A nanobody against a LexA DNA-binding domain

A helix-borne phenylalanine, with two arginines close by, sets an aromatic ring among positive charges at this site. The target is a LexA repressor DNA-binding domain-containing protein from Jeotgalibacillus, possibly one domain of it. All structures and binding effects here are predicted by computer, not measured in a laboratory.

Target: METKVTAALTPAQRKVFRAIIQFMDQNHYPPTVREVADLAGNLSTSTVHAHLQKIREKGYIGFISTKPRALWINERSETAYEQYSANHI

Starting nanobody: QVQLVESGGGLVQAGGSLRLSCAASGSSDEPLREGWYRQAPGKQRELVAAILFGIKKFYADSVKGRFTLSRDNAKNTVYLQMNSLKPEDTAVYYCNVREDGEYWGQGTQVTVSS

Here is the predicted structure of the unmutated complex.
Amino acid sequence: METKVTAALTPAQRKVFRAIIQFMDQNHYPPTVREVADLAGNLSTSTVHAHLQKIREKGYIGFISTKPRALWINERSETAYEQYSANHI
Amino acid sequence: QVQLVESGGGLVQAGGSLRLSCAASGSSDEPLREGWYRQAPGKQRELVAAILFGIKKFYADSVKGRFTLSRDNAKNTVYLQMNSLKPEDTAVYYCNVREDGEYWGQGTQVTVSS
Repeated sequence: METKVTAALTPAQRKVFRAIIQFMDQNHYPPTVREVADLAGNLSTSTVHAHLQKIREKGYIGFISTKPRALWINERSETAYEQYSANHI
Repeated sequence: QVQLVESGGGLVQAGGSLRLSCAASGSSDEPLREGWYRQAPGKQRELVAAILFGIKKFYADSVKGRFTLSRDNAKNTVYLQMNSLKPEDTAVYYCNVREDGEYWGQGTQVTVSS
């Protein structure tokens, strides 16, 4: 089996991303930054926003920062991850 | 190191069912993503179904309502139940896990005859 390395989330970023997934599974609509902050262990909204920017840069999510609940998961970006990881160190 | 063992592929008539299994060893009990991709000859590999953190499931539009992804946490095994199979489902199916890297099974052939 071949293993391809893609941009990994830090533990803090993974916790934020997991909170998003958990919220969407329970509610069937995207969370606000406040709701993510509460679910991810009472983080500040500024901390959550910084993590969201990194998670977006790594291709896992998208969002529009000026609109509430304008956040989505990039589940169809598997090809993009392979493209980014191809000769990347 | 994650190793994936696939099983359950084969030949089936249209309208029939198959269940694919993917047993993972060396992965955590909560991988970021685990699921199934497929590739037919001459086509690009496409996502079939995935589960994120063992929580939220996603399906390709072409398989929604016919395929069901489930997970046995005790066995660290992911299943793909494929019902109402069509000839266009014919492909090599690959198990995939994303953890600290991306891991693939060797592939299992599914052939649906009309």

Numbering is sequential along each chain, not an antibody scheme. Each step modifies the incumbent, the best design so far. Substituted residues belong to the binder, and the partners they contact belong to the target. Substitutions come in threes, so explanations are inferences.

Step 1. What does p.Pro31Leu/p.Lys56Thr/p.Phe58Trp do? Result: It is predicted to be strongly deleterious. In the incumbent, CDR1 Pro31 grazes Arg14, while in CDR2 Lys56 lies against Ile21, Met24 and Asp25, and Phe58 against Ile73 and Glu75. The variant has no reliable placement, so its contacts cannot explain why.

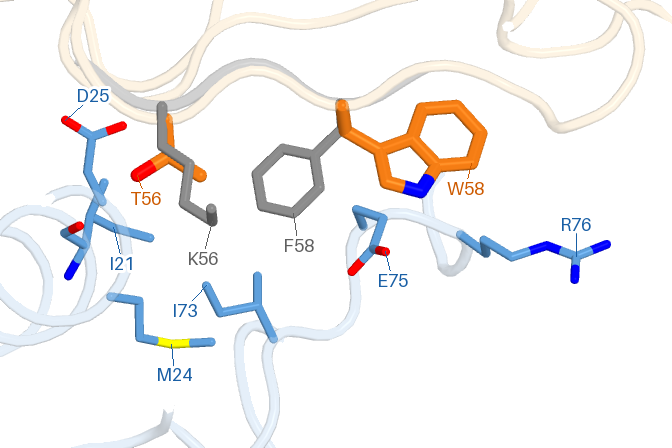
The p.Lys56Thr/p.Phe58Trp substitutions, overlaid on the incumbent's pose near target Ile21 and Glu75, with old side chains gray, new ones orange and target residues blue. Here and below, any dashes link polar atoms that lie close in one sampled model; the description keeps to bonds found in a majority of the models.

Step 2. How does p.Arg33Tyr/p.Lys56Val/p.Arg98Thr fare? Result: The prediction is deleterious. Arg33 in CDR1 and Arg98 in CDR3 both give up salt bridges to Glu78. Tyr33 instead meets Arg76, Thr98 meets Ala7, and Val56 keeps only Ile21. The binder shifts and loses packing on target Arg14 and Arg18, and new polar contacts apparently fail to compensate.

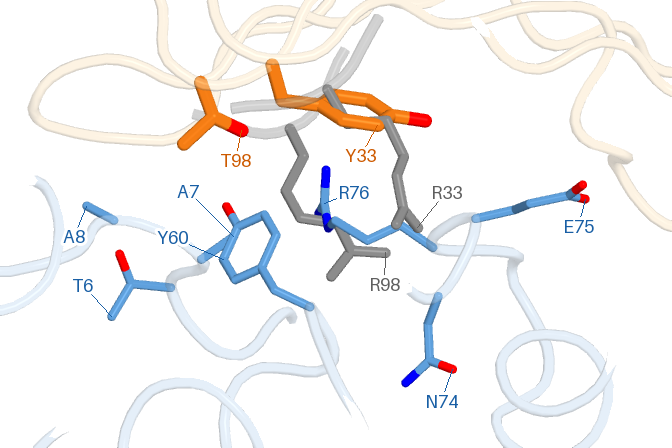
The p.Arg33Tyr/p.Arg98Thr substitutions near target Ala7, Tyr60 and Arg76.

Step 3. What follows from p.Arg33Ala/p.Lys56Leu/p.Asp100Asn? Result: A strongly deleterious effect is predicted, with no dependable pose. Ala33 and Leu56 remove positive charges near Glu78 and Asp25, which may matter. Asp100 in CDR3 has no steady contact to lose.

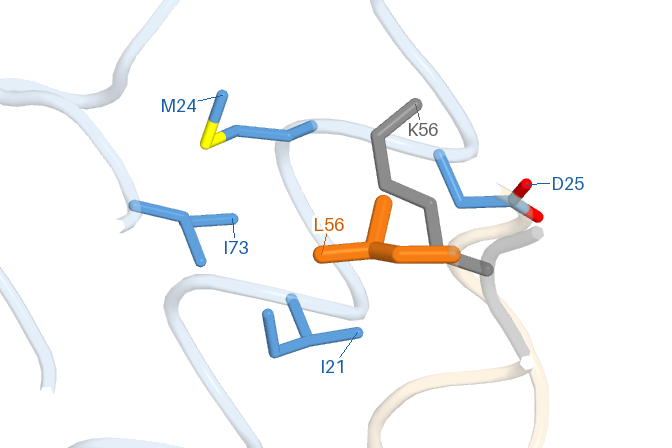
The p.Lys56Leu substitution, overlaid on the incumbent's pose near target Ile21, Met24 and Asp25.

Step 4. What does p.Leu32Phe/p.Arg33Leu/p.Gly101Ala do? Result: It is predicted to be beneficial and becomes the incumbent. In CDR1, Phe32 keeps leucine's contacts with Leu9, Phe17 and Tyr60 and adds Ala8 and Arg14, suggesting that a ring fills this largely hydrophobic patch better. Leu33 trades the Glu78 salt bridge for packing on Tyr81, and CDR3 Ala101 brushes Ala8. As the pose shifts, binder Asp29 pairs with target Arg14, and binder framework Tyr37 rests on target Tyr81 and hydrogen-bonds to its backbone.

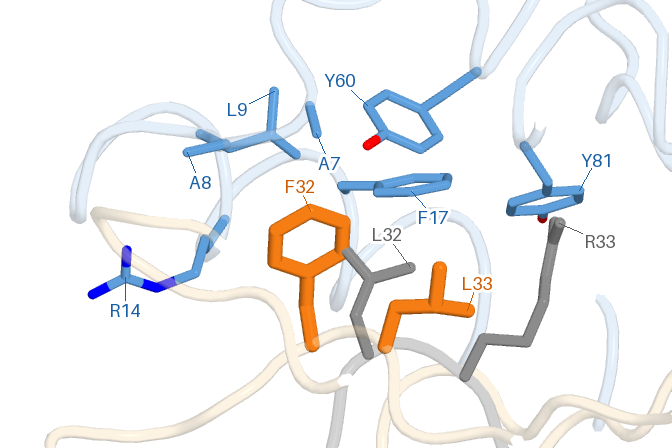
The p.Leu32Phe/p.Arg33Leu substitutions near target Leu9, Phe17, Tyr60 and Tyr81.

Step 5. How does p.Phe32Leu/p.Lys56Arg/p.Phe58Ile compare? Result: This set is predicted to be deleterious. Leu32 gives back Ala8 and Arg14. Lys56, now salt-bridged to Glu75, becomes an arginine lying on Ile21 and Met24, so keeping the charge does not keep the bridge. Ile58 holds Glu75 but loses Ile73 and Tyr81.

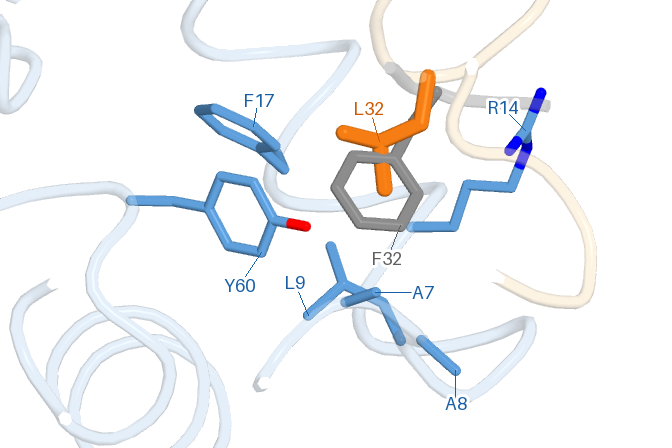
The p.Phe32Leu substitution near target Ala8, Arg14 and Phe17.

Step 6. What comes of p.Phe53Ile/p.Arg98Lys/p.Asp100Lys? Result: The predicted effect is strongly deleterious, and no pose is trustworthy. In the incumbent, CDR2 Phe53 covers Arg14, Phe17, Arg18 and Ile21, Arg98 hydrogen-bonds to Tyr60 and the Ala80 backbone, and Asp100 pairs with Arg14. Lysine may bridge less well than arginine at 98, and at 100 it would face a like charge.

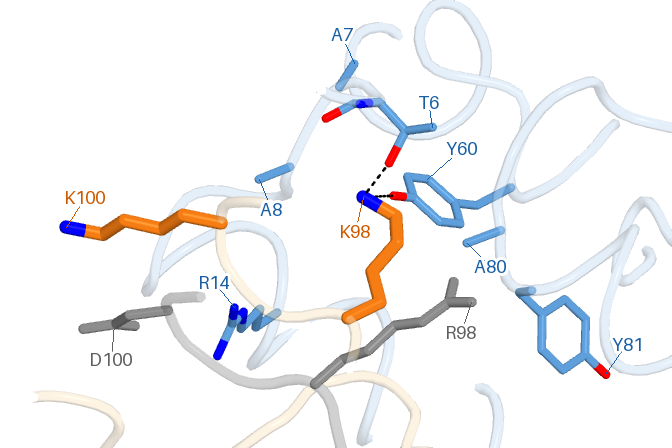
The p.Arg98Lys/p.Asp100Lys substitutions near target Arg14, Tyr60 and Ala80.

Step 7. How does p.Phe32Arg/p.Phe53Tyr/p.Phe58Leu fare? Result: Strongly deleterious is the prediction, without a credible placement. Arg32 would bring charge into the hydrophobic patch beside Arg14, and Tyr53 a hydroxyl toward the helix around Phe17. Leu58 removes the ring touching Ile73, Glu75 and Tyr81. Their effects cannot be separated.

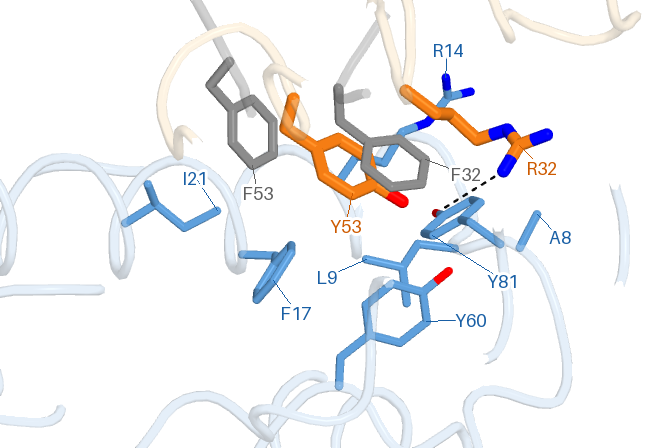
The p.Phe32Arg/p.Phe53Tyr substitutions near target Leu9, Arg14, Phe17 and Ile21.

Step 8. What does p.Phe58Tyr/p.Glu99Trp/p.Asp100Phe do? Result: It is predicted to be strongly deleterious, leaving the pose uncertain. Tyr58 adds a hydroxyl near Glu75. CDR3 Glu99 uses its backbone to hydrogen-bond with Leu9 and Arg14. Two bulky rings might distort that loop, and Phe100 cannot replace aspartate's salt bridge.

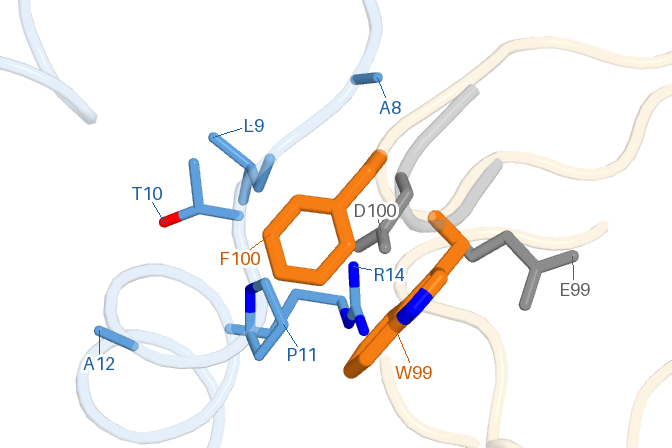
The p.Glu99Trp/p.Asp100Phe substitutions, overlaid on the incumbent's pose near target Leu9, Pro11 and Arg14.

Step 9. What follows from p.Leu52Ala/p.Phe53Leu/p.Asp100Tyr? Result: The set is predicted to be strongly deleterious, with no reliable pose. CDR2 Leu52 and Phe53 both cover Phe17 and Ile21, so shrinking them probably leaves that surface underfilled. Tyr100 also removes a charge partner for Arg14.

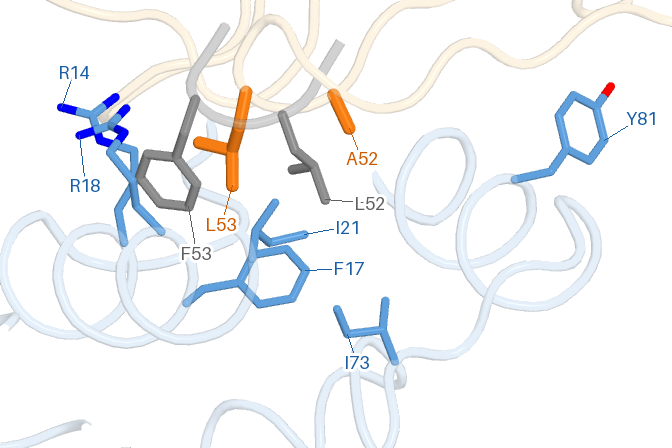
The p.Leu52Ala/p.Phe53Leu substitutions near target Phe17 and Ile21.

Step 10. How does p.Asp29Glu/p.Phe53Trp/p.Asp100Tyr compare? Result: A strongly deleterious effect is predicted. Both salt bridges to Arg14 disappear, as CDR1 Glu29 only skims it and Tyr100 lies on Thr10 and Pro11. The larger Trp53 loses Phe17, and in the shifted pose binder Leu33 and Tyr37 leave target Tyr81.

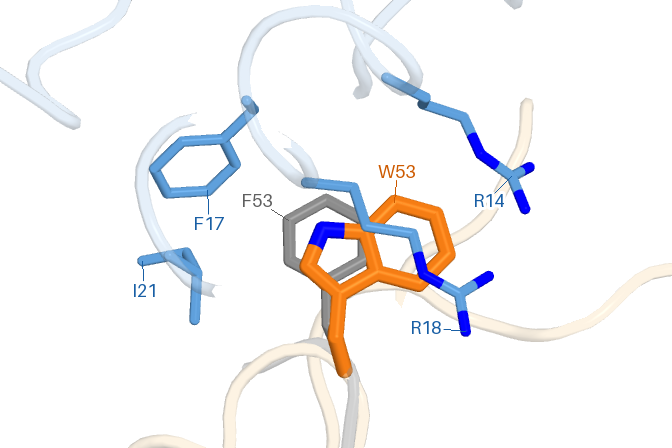
The p.Phe53Trp substitution near target Arg14, Phe17, Arg18 and Ile21.

Step 11. What comes of p.Phe58Leu/p.Arg98Glu/p.Ala101Val? Result: The prediction is strongly deleterious. Leu58 retains only Tyr81, and Val101 loses alanine's light touch on Ala8. Glu98 drops arginine's packing on Ala7 and Tyr81 and its hydrogen bonds, plausibly because a carboxylate cannot donate one to the Ala80 backbone.

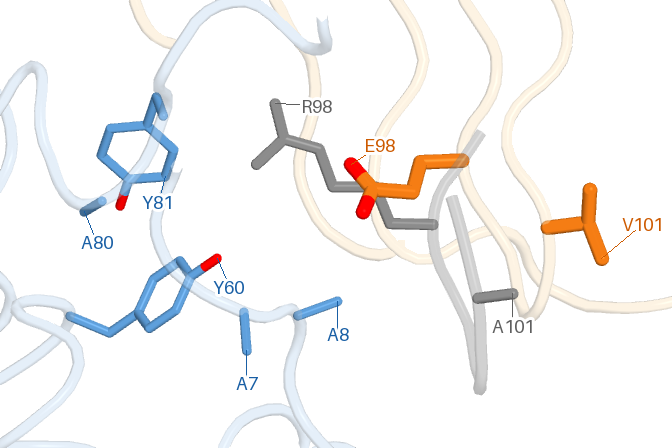
The p.Arg98Glu/p.Ala101Val substitutions near target Ala8, Tyr60 and Ala80.

Step 12. How does p.Phe53Leu/p.Lys56Gly/p.Phe58Ile fare? Result: It is predicted to be strongly deleterious, and its placement is unresolved. CDR2 loses two rings and its Glu75 salt bridge together, probably leaving too little against the surface from Phe17 to Ile73.

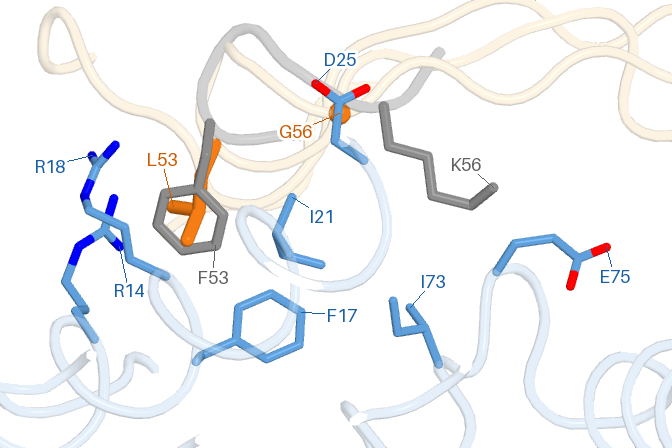
The p.Phe53Leu/p.Lys56Gly substitutions near target Phe17, Ile21 and Glu75.

Step 13. What does p.Lys56Leu/p.Glu99Asp/p.Asp100Asn do? Result: The predicted effect is strongly deleterious. Leu56 leaves Glu75 for Ile21 and Asp25, Asp99 loses the backbone hydrogen bonds to Leu9 and Arg14, and uncharged Asn100 forfeits the Arg14 salt bridge. The conservative-looking CDR3 substitutions thus accompany a broad loss of polar contacts.

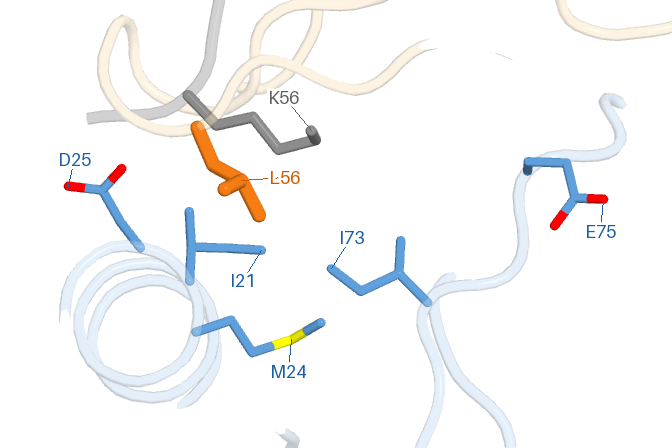
The p.Lys56Leu substitution near target Ile21, Asp25 and Glu75.

Step 14. What follows from p.Phe32Met/p.Lys56Asn/p.Ala101Leu? Result: This combination is predicted to be deleterious. Met32 keeps all of phenylalanine's partners except Ala8, which Leu101, like alanine, only grazes. Asn56 loses the Glu75 salt bridge. That loss, and the shift of binder Leu33 and Leu47 off target Tyr81, may explain the decline.

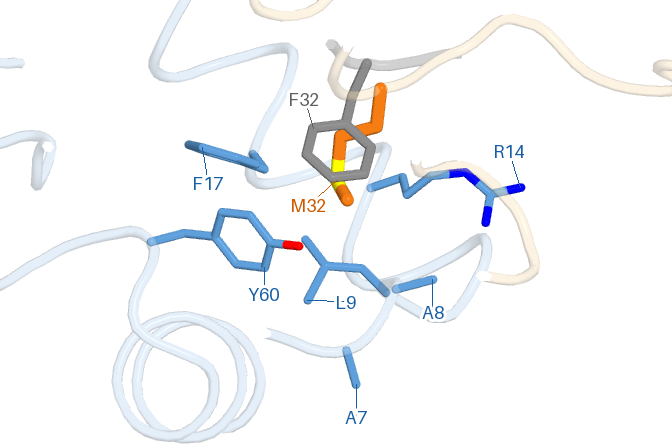
The p.Phe32Met substitution near target Ala8, Leu9, Phe17 and Tyr60.

Step 15. How does p.Phe32Trp/p.Phe58Leu/p.Glu102Gln compare? Result: It is predicted to be beneficial and becomes the incumbent. Trp32 keeps Leu9, Arg14 and Tyr60 but loses Ala8 and Phe17, Leu58 keeps Glu75 and Tyr81 but loses Ile73, and CDR3 Gln102 loosens glutamate's contact with Tyr84. The pose shifts, giving binder Leu47 a backbone hydrogen bond to target Glu82 while binder Asp29 loses its salt bridge. These contacts do not readily explain the gain, although Leu58, also present in steps 7 and 11, is evidently tolerable here.

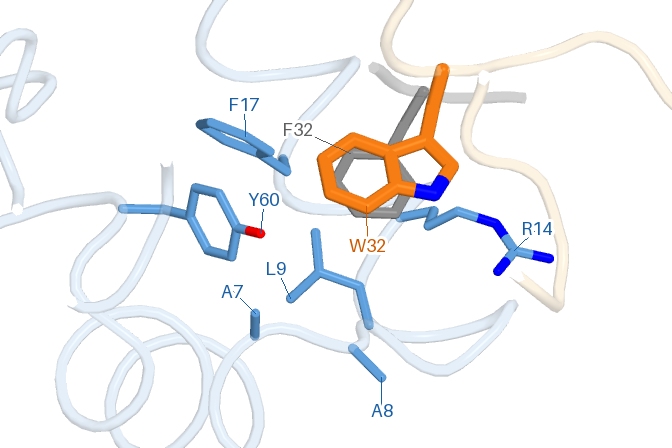
The p.Phe32Trp substitution near target Leu9, Arg14 and Tyr60.

Step 16. What comes of p.Glu30Lys/p.Arg98Tyr/p.Gln102Leu? Result: A deleterious effect is predicted. CDR1 Lys30 loses glutamate's faint contact with Arg18, and Leu102 moves onto Gln83. Tyr98 rests on Ala7 and Ala8 without arginine's hydrogen bonds, and binder Asp100 loses its Arg14 salt bridge. The new packing seems a poor exchange.

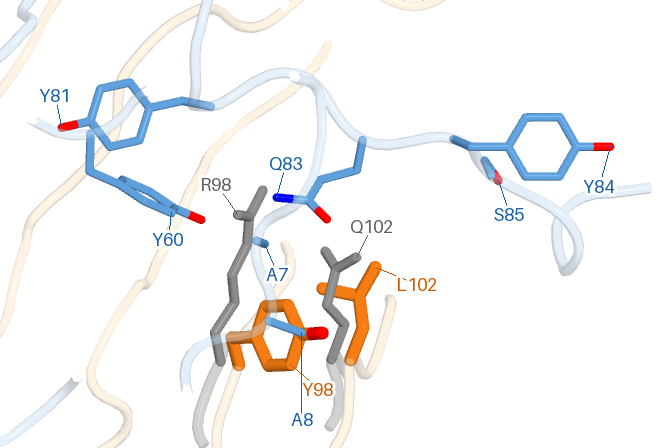
The p.Arg98Tyr/p.Gln102Leu substitutions near target Ala7, Tyr60 and Gln83.

The best design comes from step 15 and carries p.Leu32Trp/p.Arg33Leu/p.Phe58Leu/p.Gly101Ala/p.Glu102Gln. Together these are predicted to be strongly beneficial relative to the start, with a confidently modelled interface.

Final nanobody: QVQLVESGGGLVQAGGSLRLSCAASGSSDEPWLEGWYRQAPGKQRELVAAILFGIKKLYADSVKGRFTLSRDNAKNTVYLQMNSLKPEDTAVYYCNVREDAQYWGQGTQVTVSS

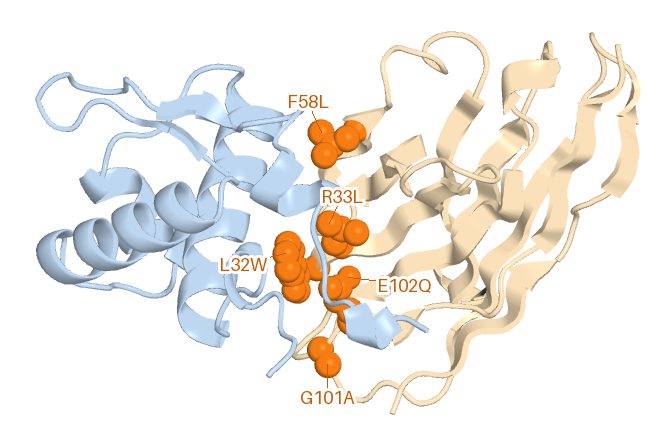
The whole final complex, with the target pale blue, the binder pale orange and side chains that differ from the start as orange spheres.

What does this target want? The predictions favor hydrophobic cover, with a large aromatic at binder position 32 against target Leu9, Arg14 and Tyr60, and binder Leu52, Phe53 and Ile55 along the helix bearing target Phe17 and Ile21. Binder Leu33, Tyr37, Leu47 and Leu58 gather around target Tyr81.

They also favor specific polar partners: binder Lys56 for target Glu75, Arg98 for target Tyr60 and the Ala80 backbone, and Asp100 and the Glu99 backbone for target Arg14. Although no substitution is tested alone, the predictions argue against smaller or charged residues at 32, positive charge facing target Arg14, and replacing binder Phe53, Lys56, Arg98 or Asp100, even with a close chemical relative.